A tyrosine on a beta strand, flanked by a leucine and two isoleucines, marked the site addressed here on the DUF4377 domain-containing protein of Alistipes indistinctus. The binder was a miniprotein of 94 residues.

Target sequence: MNPRKLILIFGAIILFCSCKKDENDKVIFYTVASEKVYRYGAFGEVPYYVVKEKNDNDWKVLRNDIQGFFDYERGYEYRVAVAKIHVKEPMQDASPIEYHLLYIISKTLKDSENLPPIRWENP

Starting design: QEEEEEEAVEELIEFLKKLKGKSTNVEDILKLVEARRAIEKGEEPAEAVAELPSDKIKPAARFMTLFQKLKKEKDKKKRKKLLKKLKKAAKKLA

No assay lay behind these comparisons, since structures and outcomes alike were computed. In the starting model, binder helix 2 lay against that tyrosine, Y103, and its neighbours, while helix 3 ran from target D25 past H100 to F70. Each candidate was made from the best design so far and judged against it.

Predicted binding after A61Y was greatly reduced. Binder A61, in helix 3, had rested against target H100, and with tyrosine there the complex could not be placed reliably. The ring was presumably too large for a spot where the helix lay close to the target.

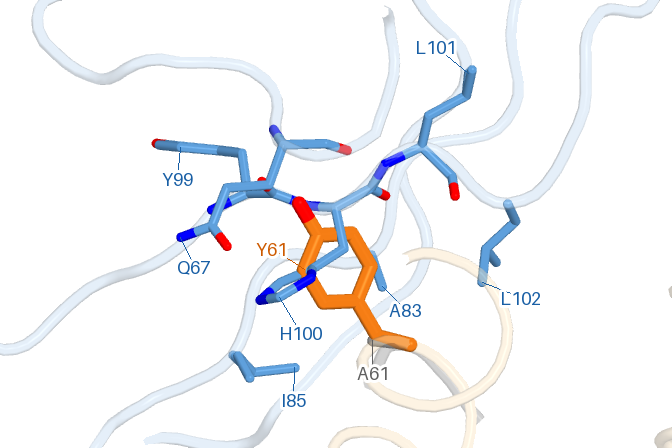
A61Y laid onto the earlier pose near target I85, H100 and L102, with the old side chain gray, the new one orange and target residues blue. Here and below, any dashes link polar atoms that lie close in one sampled model; the discussion ignores those that don't recur across predictions.

With R36F, the computed affinity stayed about where it was. This helix 2 position exchanged a salt bridge to target D71 for packing against Y103. Binder I39 also reached Y103, and binder K72 paired with D71, so the gains may have offset the loss. The change was not kept.

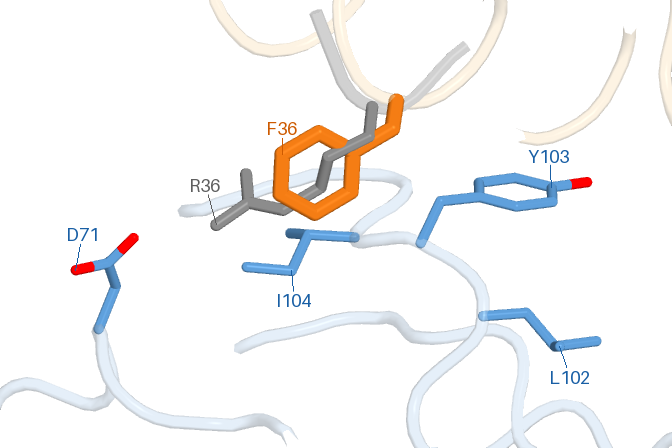
R36F beside target D71, L102, Y103 and I104.

With K58M in place, the target was predicted to be engaged less well than by the starting design. Binder K58, in helix 3, had formed a salt bridge with target D25, hydrogen-bonded to the backbone of H86 and lain against I85. Methionine preserved only the I85 contact, which suggested that the lysine's charged tip mattered beyond its hydrocarbon stem.

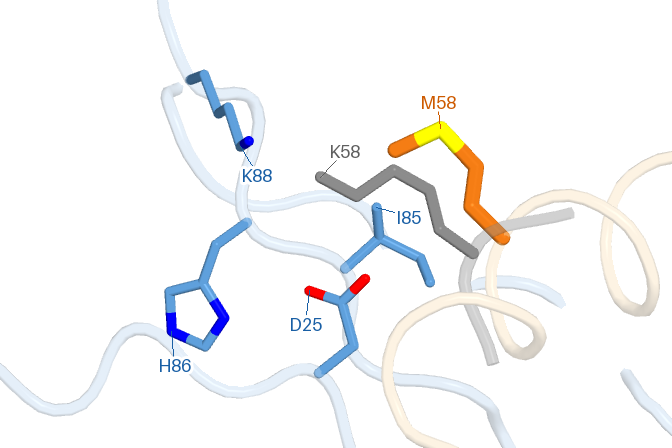
K58M beside target D25, I85 and H86.

Introduced into helix 3, T65S was a large setback for modelled binding. Threonine had hydrogen-bonded to target H100, whereas serine held no lasting contact, and the bridge from binder K58 to target D25 also disappeared. Both side chains carry a hydroxyl, so the threonine methyl may have served to orient it.

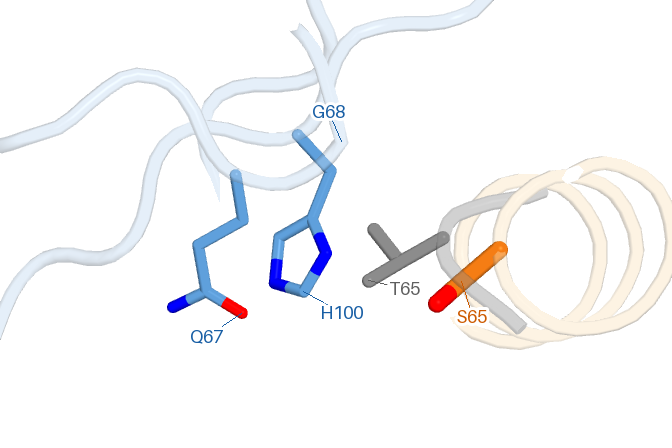
T65S beside target Q67, G68 and H100.

Together, A35Y, K58L and Q68G were expected to lower affinity sharply. Binder position 35 still met target Y103, but leucine at 58 kept only I85, and glycine gave up the glutamine's packing against target G68, F70 and L101. Glycine may also have loosened helix 3, although the loss could not be assigned to any one change.

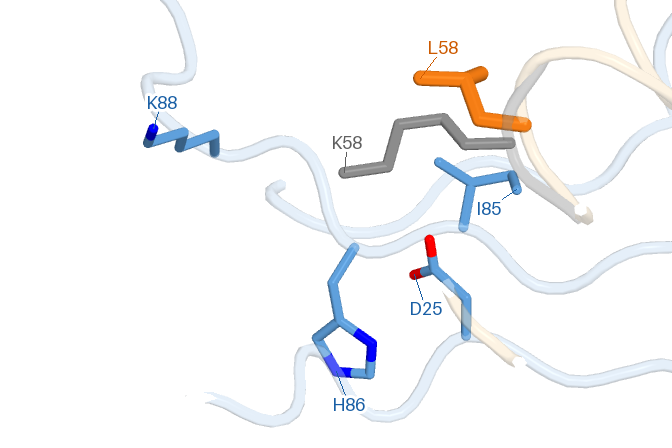
K58L beside target D25, I85 and H86.

After T65Y, the binder was predicted to bind more loosely. The hydrogen bond to target H100 was lost, and the tyrosine merely grazed target Q67. Neither a smaller nor a larger hydroxyl-bearing residue had reproduced the threonine's bond, pointing to a need for its particular geometry.

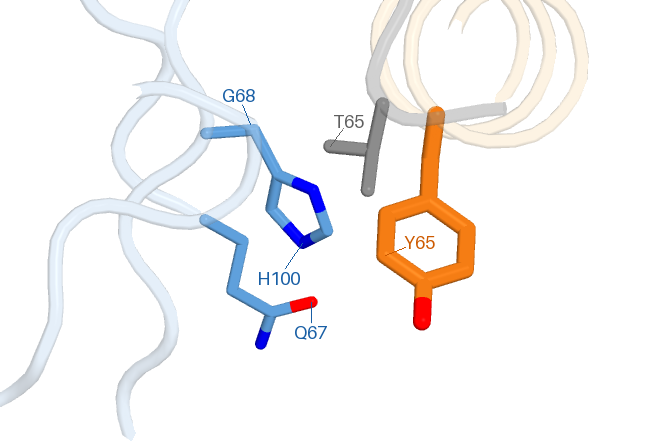
T65Y beside target Q67, G68 and H100.

Computed binding after K58M, R62Q and Q68T, all in helix 3, was much weaker. Methionine again lacked the polar links to target D25 and H86, position 62 lost its faint contacts, and threonine at 68 reached only target F70. The bond from binder T65 to target H100 vanished too, so several losses probably accumulated.

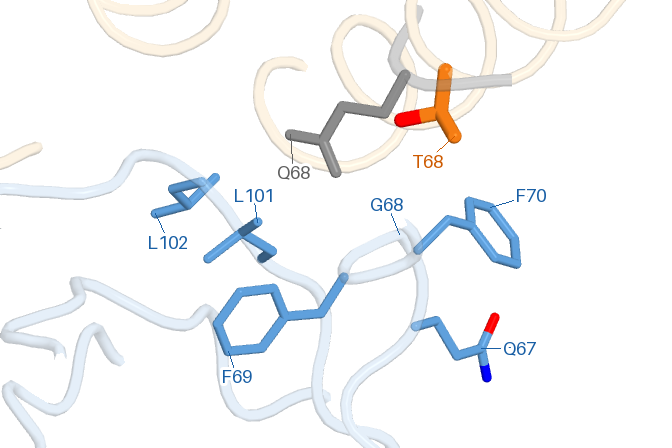
Q68T beside target G68, F70 and L101.

With L32Q, the predicted affinity fell. Leucine in helix 2 had covered target L102 and Y103, while glutamine retained only Y103, and nearby binder A35 lost its own contact with that ring. A polar amide seemed a poorer partner for this hydrophobic patch.

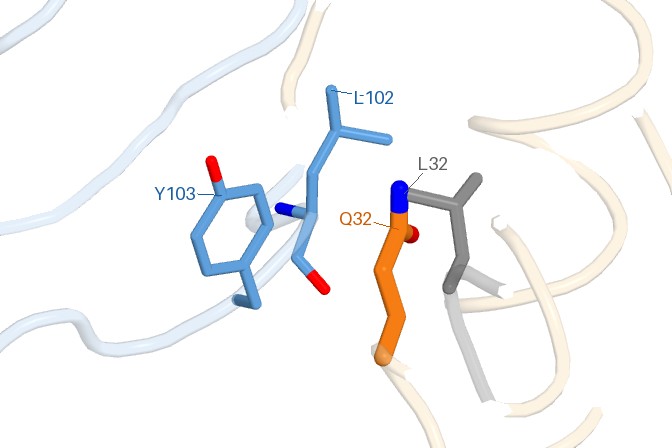
L32Q beside target L102 and Y103.

With I57L and R62H in place, the modelled binder held the target less well than the starting design did. Leucine still lay against target D25, K26 and V27, and histidine gave up only marginal contacts. Binder K58, however, lost its links to target D25 and H86, so the harm may have been indirect, through a small shift of helix 3.

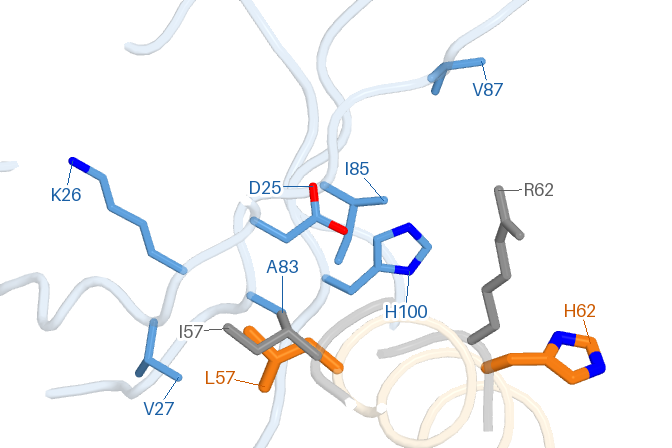
I57L and R62H beside target D25, K26, V27, I85 and H100.

Introduced together, V49H and I57W were a severe setback for predicted binding. Binder V49, in a loop, had brushed target Y103, and I57 had fitted against target D25 to V27. The candidate had no dependable bound arrangement, which left crowding by the larger rings a plausible but untested explanation.

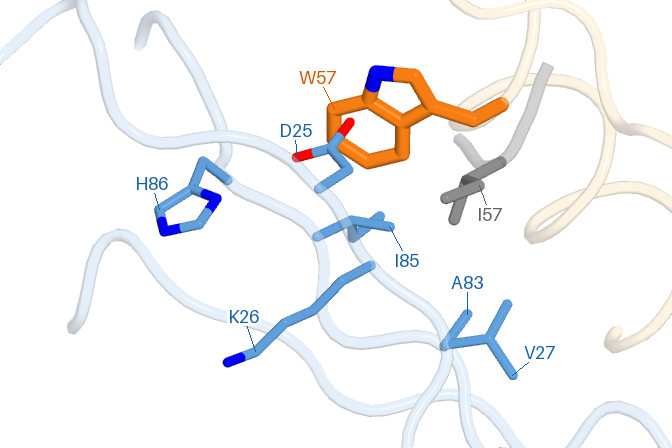
I57W laid onto the earlier pose near target D25, K26, V27 and I85.

S54R and K71R in the binder were expected to raise affinity. Serine in helix 3 had only skimmed target D25, whereas the longer arginine packed against target N24, and binder P45 gained a contact with target I105. Position 71 made no steady contact in either form, so S54R was the likelier contributor, though it was not tried alone. Both changes were carried forward.

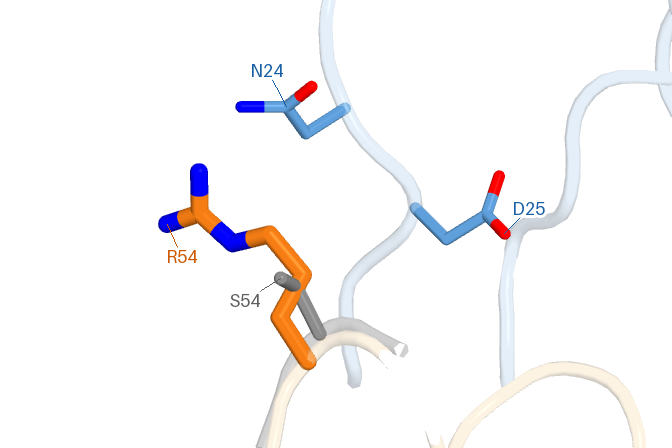
S54R beside target N24 and D25.

After I39F, the binder was predicted to bind more tightly. In the best design so far, this helix 2 isoleucine touched target I104 and K107. Phenylalanine spread across I104, I105, S106 and K107, its broad ring apparently suiting the exposed strand, and binder R36 gained packing against target Y103. The change was kept.

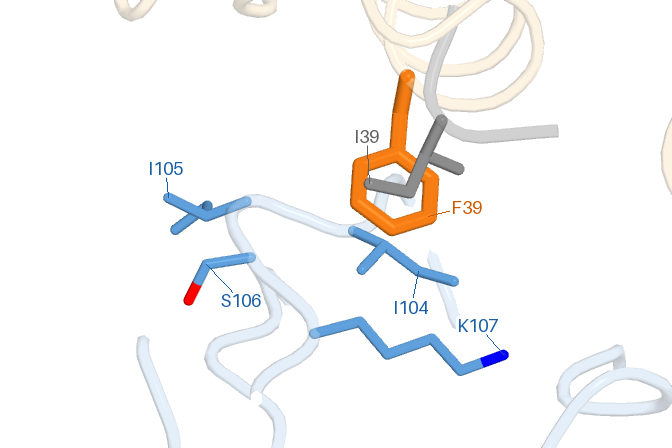
I39F beside target I104, I105, S106 and K107.

Modelled binding after F39S, A50M and R54D was essentially unchanged. Serine retained only target I104, and aspartate lost the arginine's light contact with target N24 and D25. In possible compensation, the loop methionine reached target F29, binder K58 bridged to D25, and binder Q68 hydrogen-bonded to the backbone of target L101. None of the three was adopted.

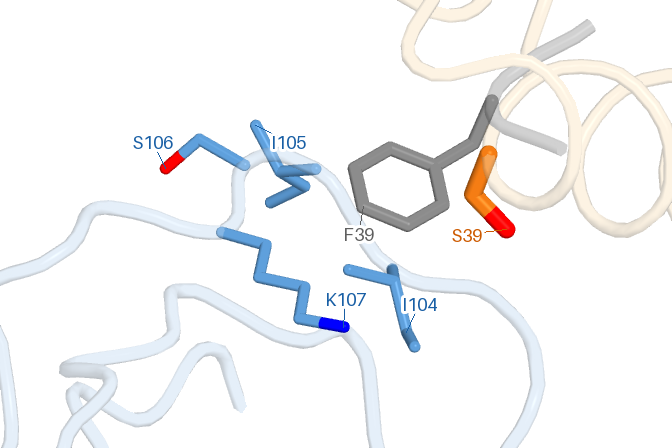
F39S beside target I104, I105, S106 and K107.

With R36K, A46S and A61I, the computed affinity fell steeply. The original residues had met target D71, Y103 and H100, but the candidate could not be positioned with confidence, leaving no new contacts to interpret. The resemblance to A61Y cast suspicion on bulk at binder position 61, without excluding the other changes.

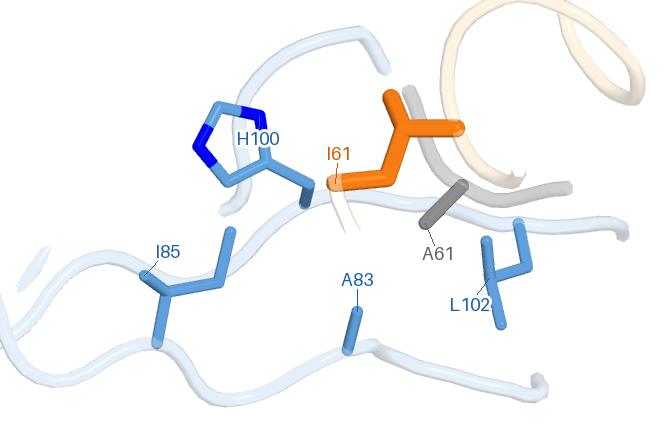
A61I beside target A83, I85, H100 and L102.

With E47M and M64S in place, predicted engagement of the target was poorer than for the best design so far. The new loop methionine packed against target Y103, and serine in helix 3 still touched target L102 while hydrogen-bonding to the backbone of L101 and L102. Binder R36 lost its packing on Y103, but the contacts did not readily explain the result. Reduced hydrophobic burial at position 64 was one possibility.

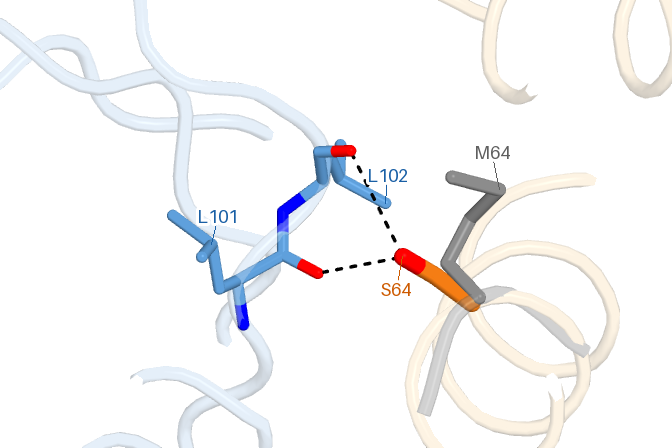
M64S beside target L101 and L102.

Introduced as a set, E40D, V49A and K72E improved predicted binding and were retained. The shorter aspartate in helix 2 no longer held a negative charge close to target D71. Alanine at 49 packed against target V27 and Y103, and the backbones of binder A48 and A49 both hydrogen-bonded to Y103, as though the smaller side chain had let the loop settle closer. Glutamate at 72 kept its contact with target F70 but replaced a salt bridge to D71 with a like-charge approach, so it may have been a cost that the other changes outweighed.

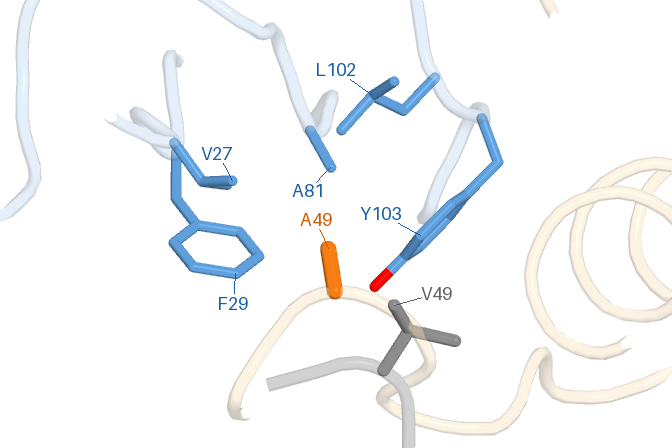
V49A beside target V27, F29 and Y103.

This candidate was the best overall, carrying I39F, E40D, V49A, S54R, K71R and K72E. Its interface was modelled with confidence, and its predicted binding was far better than that of the starting design.

Final design: QEEEEEEAVEELIEFLKKLKGKSTNVEDILKLVEARRAFDKGEEPAEAAAELPRDKIKPAARFMTLFQKLREEKDKKKRKKLLKKLKKAAKKLA

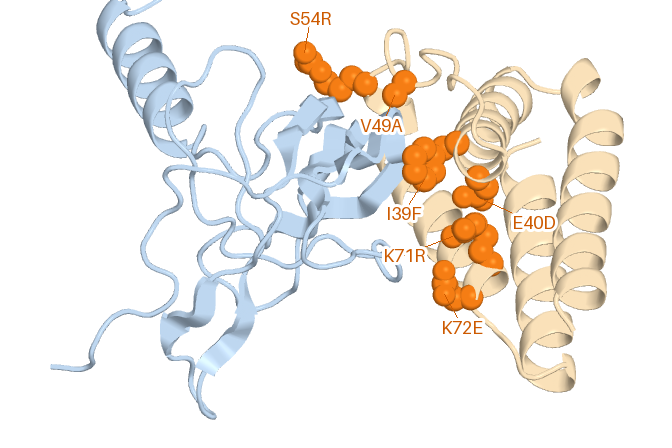
The final complex, with the target pale blue, the binder pale orange and the side chains that differ from the start as orange spheres.

Taken together, the predictions favored a binder that covered the target strand from H100 to K107 with well-fitted, largely nonpolar side chains. These included leucine at binder position 32 against L102 and Y103, phenylalanine at 39 over I104 to K107, and probably methionine at 64. Helix 3 was best served by a small alanine at 61, threonine at 65 for the bond to target H100, and lysine at 58 for target D25 and H86. Evidence from combined changes also supported isoleucine at 57, glutamine at 68, arginine at 54 and a small residue at 49 that let the loop backbone meet Y103, while position 36 accepted either arginine or phenylalanine. The predictions disfavored bulk at 61 and possibly at 49 or 57, loss of the charge at 58, a polar residue at 32, and even the conservative exchange of threonine for serine at 65.